The target is limonene-1,2-epoxide hydrolase, from bacteria.

Target sequence: MNNTTRALKFIEHWNNRDIDGIMDAMTDDCFYHNIPMDPQRGKEEIRPSLEAFIQMASNIEWIVHNIAENSDGIVLTERTDRFEINGQWMDILVMGVMEFKDGLICNWRDYFDMKAYEAETAKVLG

Starting minibinder sequence: DSSSIRFIILQIKMAIKAAEKKGDEKIVDVLKKILAILEDNDKGKFDLKKLAKEMRKIFKEFGPDDDDDPTTKALKAILKALKIIAKKQQ

Modelled complex:
């Protein structure tokens, strides 16, 4: 199984709101960095921040527009990450990088615009 | 200038709106108390002792709970994430 397939399965866990599937796809010491924020390391730090979104959202739809894997097995994705919260959809444009070790994500970096994120949250806050 | 604090404040605000729509007044009250501590600060520096005290009360009140609904799970997840952020600011 190539890492492109693993990344798409990881994204399907998000679409199914499956926090356990998401966490099981990562190494124990996974590095997670939403670039506008401070990085997180290890499942203890990562799980609560991901679970907050999963539990707040009534629907999640991560749409992959483009995906590529380089010769080192690093996967790049261009996505729209959609979360329905309180009846309103937030749409966040993301460029993601996933690095793998032994078939698990060991480094996950998401590049997005913090001001765009704030504008989308304003739609939820009304 | 930590974007992590701004990020979690926005999560708390969204969680308040969701809890209000569901009529979950207990969770609304709890989240508003936390939000007030985070927003009533001097240029991004908030009272860590006051936050820790309030969070301990909340975890006691909402206790271990195998059948939490999604709103309670979101509250607990937000508080766990906030605890980690607060520890890194010490």

Every structure and effect on binding described here is a computed estimate, presumably reasonable but never measured.

The first variant changed the binder's serine 2 to arginine. Ser2 sat in the opening loop and hydrogen-bonded to the target's Asp38. Binding was evaluated for this mutation, which was predicted neither to help nor to hurt. Arg2 found no stable partner despite the nearby negative charge, suggesting that the original bond was dispensable. The starting sequence remained the working design.

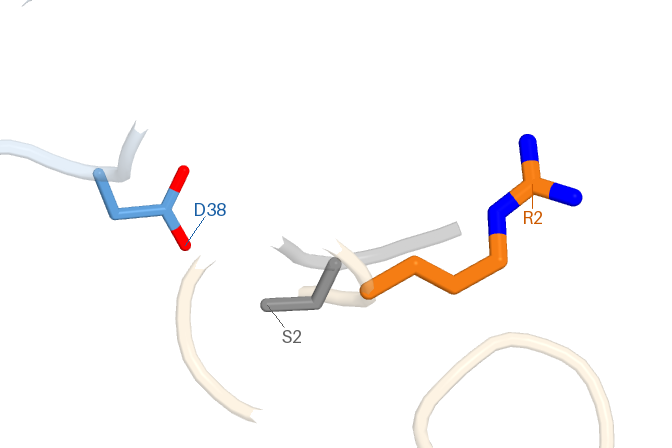
Serine 2 to arginine beside Asp38, with the old side chain in gray, the new one in orange and target residues in blue. Each close-up shows one of several predicted models, with close polar atoms joined by dashes; the discussion ignores those that don't recur across predictions.

Next, phenylalanine 7 to alanine was paired with lysine 88 to methionine. Phe7, in the binder's first helix, lay against the target's Met37, Phe53, Met114 and Tyr117, while Lys88, in the fourth helix, formed a salt bridge with the target's Glu45. As a result of these mutations, predicted affinity was lost. Ala7 reached only Met37, and Met88 rested on the target's Asp38 with no salt bridge. Either the missing ring or the missing charge could have been responsible.

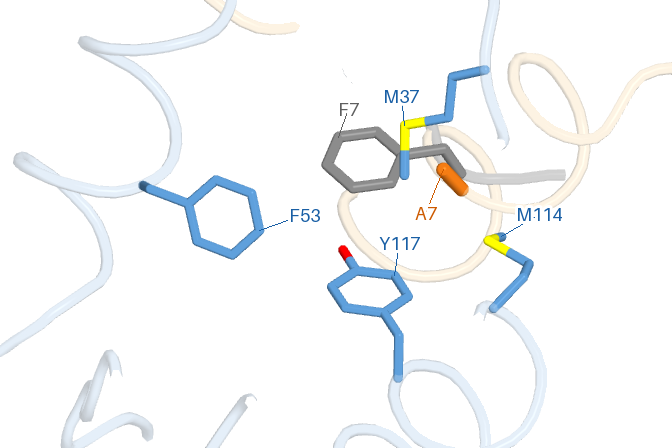
Phenylalanine 7 to alanine, with the target's Met37, Phe53, Met114 and Tyr117.

Leucine 10 to phenylalanine came with isoleucine 78 to lysine. The binder's Leu10, in the first helix, packed against Tyr117, Glu118 and Thr121 on a target helix, and its Ile78 only grazed the target's Ala52. With this pair, the binder ended up binding far worse in the prediction. No reliable arrangement of the complex emerged, so a crowding ring and a badly placed charge were both only possible explanations.

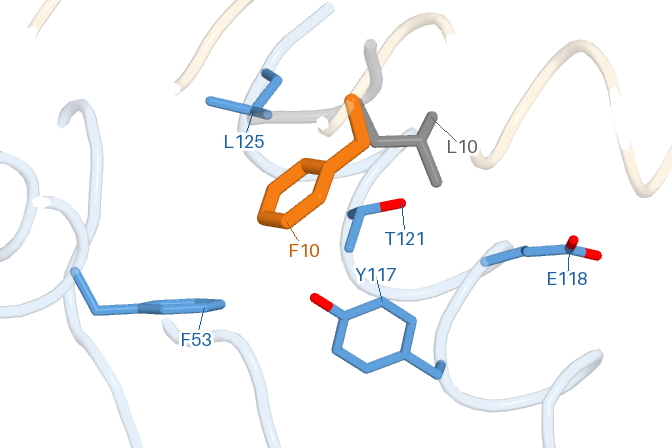
Leucine 10 to phenylalanine, with the target's Phe53, Tyr117, Glu118, Thr121 and Leu125.

Phenylalanine 7 to isoleucine, made alone, replaced the ring lying among the target's Met37, Phe53, Met114 and Tyr117. The predicted affinity trailed that of the working design. Ile7 kept three partners but lost Phe53, and the binder's Ser4 lost its hydrogen bond to the backbone of the target's Asp38. A shorter, branched side chain probably spanned this hydrophobic patch less well.

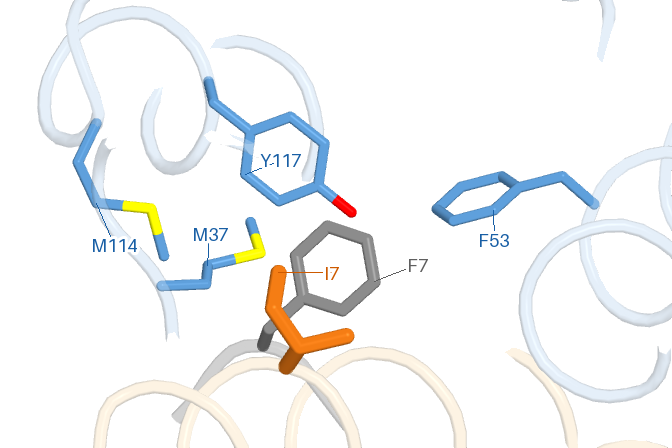
Phenylalanine 7 to isoleucine, with the target's Met37, Phe53, Met114 and Tyr117.

Leucine 10 to tyrosine was combined with glutamine 11 to glutamate. Leu10 faced the target's Tyr117, Glu118 and Thr121, and its neighbor Gln11 touched the target's Phe53 and Met56. The model said these mutations greatly weakened the interface. Both new residues kept the old partners, so contacts alone explained little. Glutamate may have paid a price for shedding water beside nonpolar groups, or tyrosine may have been too bulky.

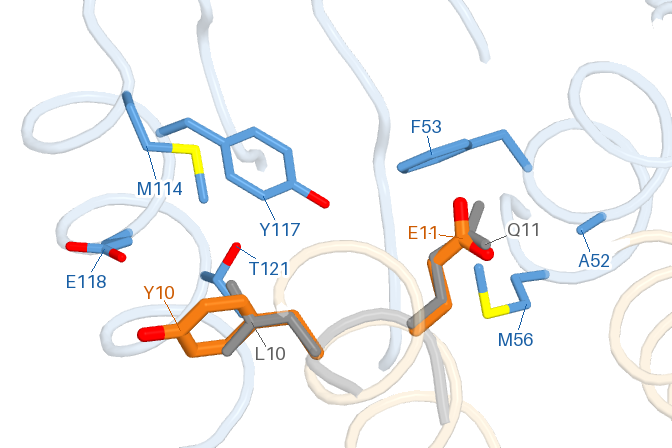
Leucine 10 to tyrosine and glutamine 11 to glutamate, with target residues including Phe53, Met56, Tyr117, Glu118 and Thr121.

Phenylalanine 7 to leucine accompanied lysine 73 to leucine. Phe7 occupied its hydrophobic patch, and Lys73, in the fourth helix, leaned on the target's Gln55. Basically, the pair pushed predicted binding sharply downward. Leu73 still met Gln55, but Leu7 no longer reached the target's Met114, and the Ser4 hydrogen bond disappeared again. Poorer filling of the patch was plausible, although the two effects could not be separated.

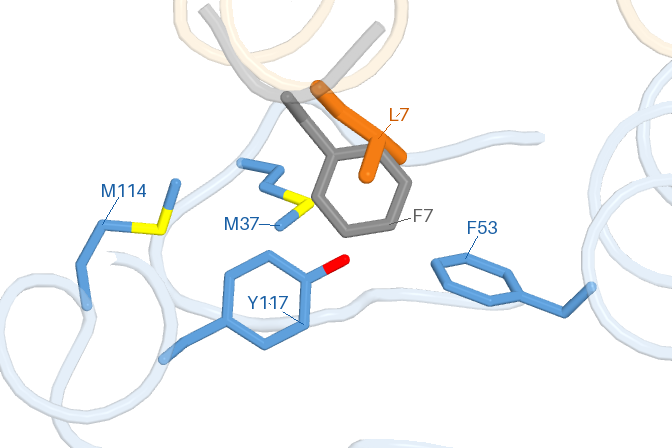
Phenylalanine 7 to leucine, with the target's Met37, Phe53, Met114 and Tyr117.

Phenylalanine 7 to isoleucine returned alongside methionine 14 to serine. Further along the same helix as Phe7, Met14 touched the target's Met56, Ile85, Met90, Thr121, Val124 and Leu125. When binding was evaluated, the pair neither helped nor hurt in the model. Ser14 retained only Leu125, while Ile7 now met the target's Phe53, Met114, Tyr117 and Glu118. Since isoleucine alone had been unfavorable, the smaller residue at 14 may have let the helix settle differently, but the contacts offered no clear explanation. The working design was kept.

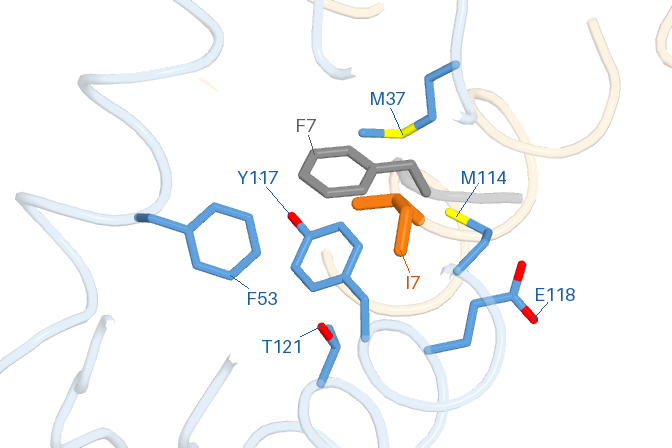
Phenylalanine 7 to isoleucine, with the target's Met37, Phe53, Met114, Tyr117, Glu118 and Thr121.

Another variant joined phenylalanine 7 to leucine with proline 70 to serine. Phe7 was broadly engaged, whereas Pro70, in the fourth helix, just brushed the target's Gln55. As a result of the two mutations, much predicted affinity was lost. Ser70 stayed marginal, and Leu7 held the target's Met37 and Tyr117 but neither Phe53 nor Met114. Both variants carrying Leu7 had now fared badly, which cast suspicion on the leucine.

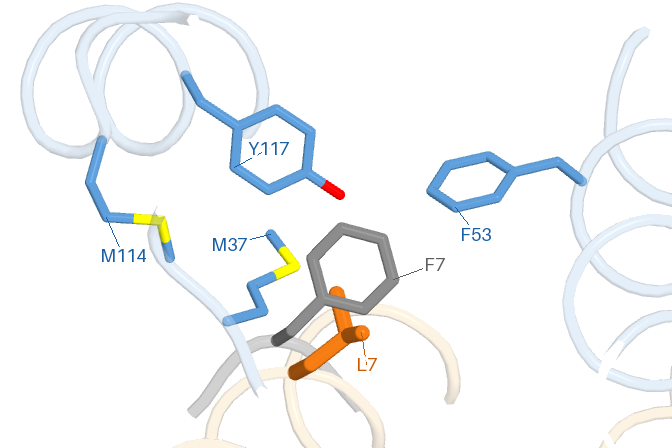
Phenylalanine 7 to leucine, with the target's Met37, Phe53, Met114 and Tyr117.

Glutamine 11 to asparagine was tried with methionine 14 to leucine. Both original residues touched the target's Met56, with Gln11 also on Phe53 and Met14 in its broad, mostly nonpolar site. As for this combination, the binder ended up with worse predicted binding. Asn11 gained a hydrogen bond to the target's Tyr117, and Leu14 kept most of methionine's partners, but neither reached Met56. Shortening both side chains may have left it poorly covered.

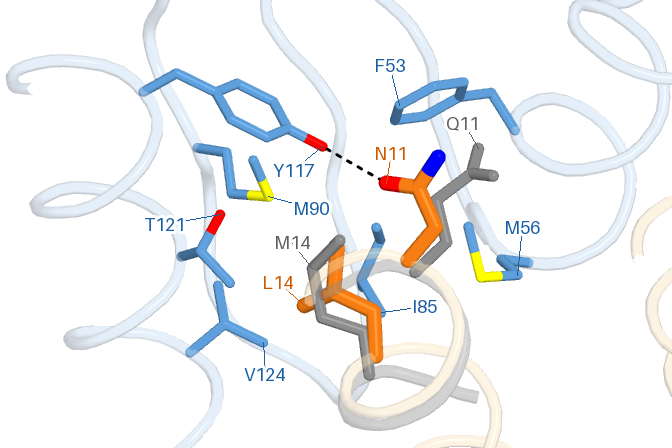
Methionine 14 to leucine and glutamine 11 to asparagine, with target residues including Phe53, Met56, Ile85, Met90 and Tyr117.

In the fourth helix, alanine 74 to isoleucine went with alanine 81 to methionine. These alanines touched the target's Gln55 and Pro48, respectively. The predicted affinity roughly equaled that of the working design, which stayed in place. Ile74 added the target's Met56 and Met81 added Ser49, but the binder's Ala15 lost Met56 and its Met14 lost Ile85. The extra bulk seemed merely to redistribute the packing.

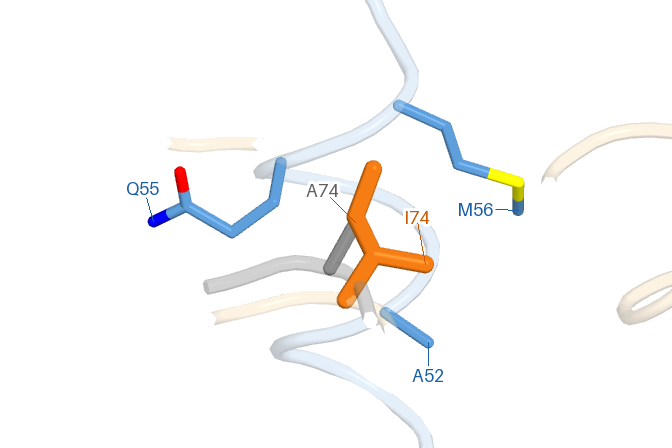
Alanine 74 to isoleucine, with the target's Ala52, Gln55 and Met56.

Leucine 10 to alanine trimmed the side chain that lay on the target's Tyr117, Glu118 and Thr121. The model said this severely weakened the interface. Ala10 touched only Thr121, and new hydrogen bonds further along the binder's helix did not compensate. As a lone mutation, it gave good evidence that leucine's nonpolar bulk mattered here.

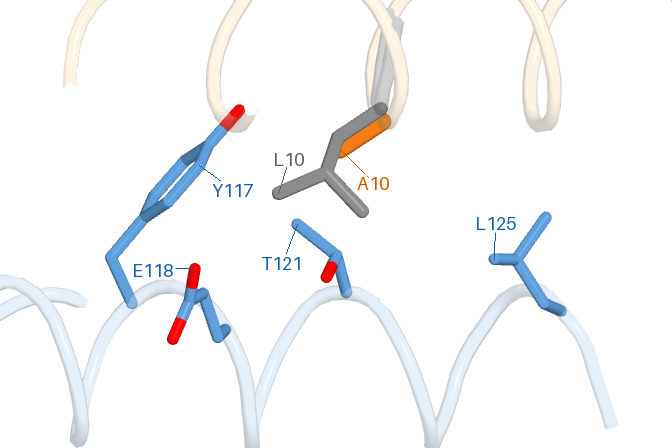
Leucine 10 to alanine, with the target's Tyr117, Glu118, Thr121 and Leu125.

Glutamine 11 to asparagine was then made alone, at the residue touching the target's Phe53 and Met56. Basically, it pushed predicted binding downward. Asn11 kept both partners and hydrogen-bonded to the target's Tyr117, while the binder's Ser3 lost the target's Met37. Losing Met56 was therefore not required for a decline. The shorter amide perhaps fitted less comfortably, and an added hydrogen bond guaranteed nothing.

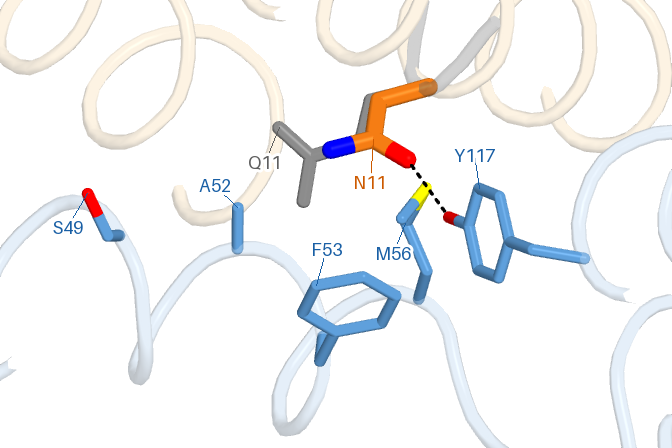
Glutamine 11 to asparagine, with the target's Ser49, Ala52, Phe53, Met56 and Tyr117.

Glutamine 11 to tyrosine placed a ring in that same spot by the target's Phe53 and Met56. Binding was evaluated, and the mutation was predicted to hurt it greatly. Yet Tyr11 packed against the target's Ala52, Phe53 and Met56 and hydrogen-bonded to the backbone of the first two. These contacts did not account for the outcome, though the site may have been particular about size and shape.

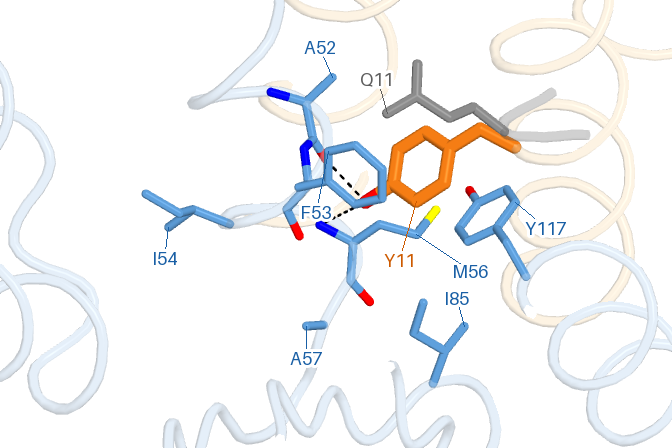
Glutamine 11 to tyrosine, with target residues including Ala52, Phe53, Met56 and Tyr117.

Lysine 21 to threonine altered a first-helix residue that rested against Asn86 in a target loop. As a result of this mutation, predicted affinity was gained. Thr21 hydrogen-bonded to Asn86, and the binder's Ala18 now packed against it too. A short hydroxyl-bearing side chain probably suited the loop's amide better than a long, flexible lysine. This variant became the working design.

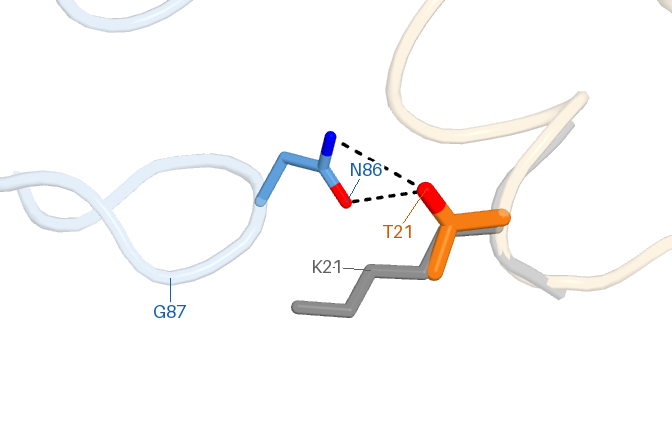
Lysine 21 to threonine, with the target's Asn86 and Gly87.

On that background, proline 70 to serine was made alone, where the proline only skimmed the target's Gln55. The binder ended up binding about as well as before in the model. Ser70 was equally peripheral, although the binder's Ala18 lost its contact with the target's Asn86. The mutation was not kept, but its neutrality further implicated Leu7 in their earlier pairing.

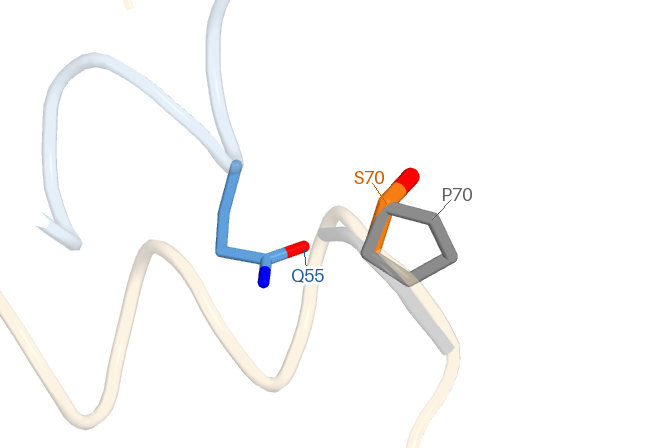
Proline 70 to serine, beside the target's Gln55.

Glutamine 11 to arginine came with alanine 77 to serine. Gln11 adjoined the target's Phe53 and Met56, and Ala77, in the fourth helix, sat against the target's Pro48, Glu51 and Ala52. The predicted affinity trailed far behind that of the working design. The model could not place the binder with confidence. A large charged group at 11 was a reasonable suspect, given the earlier mutations there, but the serine could have contributed.

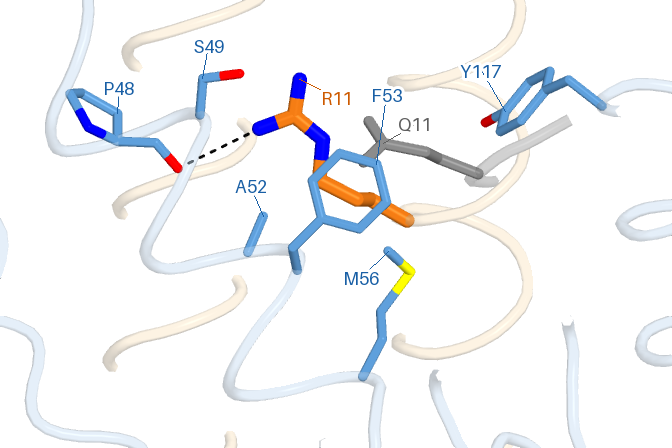
Glutamine 11 to arginine, with target residues including Ala52, Phe53, Met56 and Tyr117.

Alanine 15 to leucine was combined with proline 70 to serine. In the working design, Ala15 of the first helix scarcely reached the target's Met56, and Pro70 scarcely reached Gln55. The model said the pair strengthened the interface. Leu15 packed against Met56, the binder's Lys17 gained a backbone hydrogen bond to the target's Asn86, and Ser70 remained marginal. Because the serine alone had been neutral, leucine probably supplied the gain by closing a hydrophobic gap. Both mutations entered the working design.

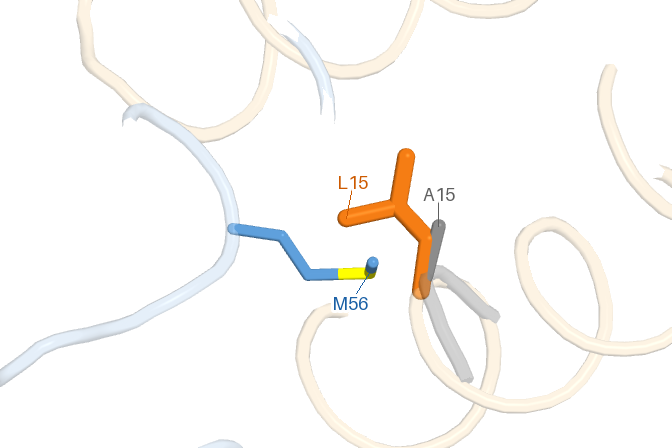
Alanine 15 to leucine, beside the target's Met56.

Serine 3 to asparagine changed a residue of the binder's opening loop that touched the target's Met37. Basically, it moved predicted binding neither up nor down. Asn3 hydrogen-bonded to the backbone of the target's Pro36 and packed on Met114 in place of Met37, apparently an even trade. It was not kept.

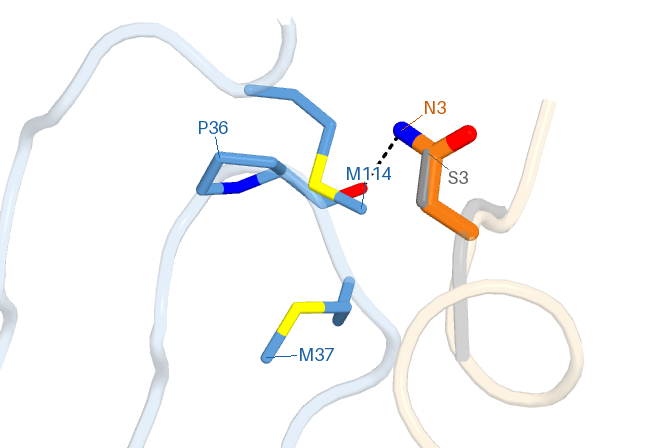
Serine 3 to asparagine, with the target's Pro36, Met37 and Met114.

The best design overall carried lysine 21 to threonine, alanine 15 to leucine and proline 70 to serine. It was predicted to bind far better than the starting design, with a confidently modelled interface.

Final sequence: DSSSIRFIILQIKMLIKAAETKGDEKIVDVLKKILAILEDNDKGKFDLKKLAKEMRKIFKEFGPDDDDDSTTKALKAILKALKIIAKKQQ

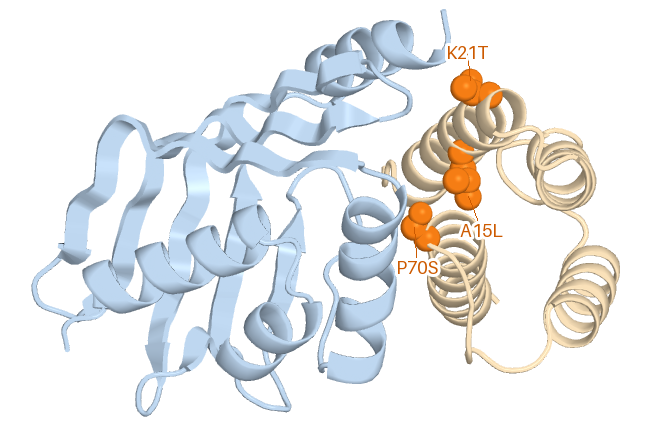
The final complex, with the target in pale blue, the binder in pale orange and the mutated side chains as orange spheres.

Against this target, the predictions favored an interface carried by the binder's first helix: an aromatic Phe7 among the target's Met37, Phe53, Met114 and Tyr117, a medium-sized hydrophobic Leu10 against Tyr117, Glu118 and Thr121, and a neutral Gln11 beside Met56. They also favored leucine at 15 to cover Met56 and a short hydrogen-bonding threonine at 21 for Asn86. The binder's Met14 made broad contacts, though serine was tolerated there alongside Ile7. The fourth helix lay along the target from Glu45 to Met56, and more bulk at binder positions 74 and 81 brought no net benefit, while positions 2, 3 and 70 accepted the mutations tried. The predictions argued against shrinking Leu10, replacing Gln11 or, in most settings, removing the ring at 7. Aromatic residues at 10 also looked unpromising, although they were only tried together with other mutations.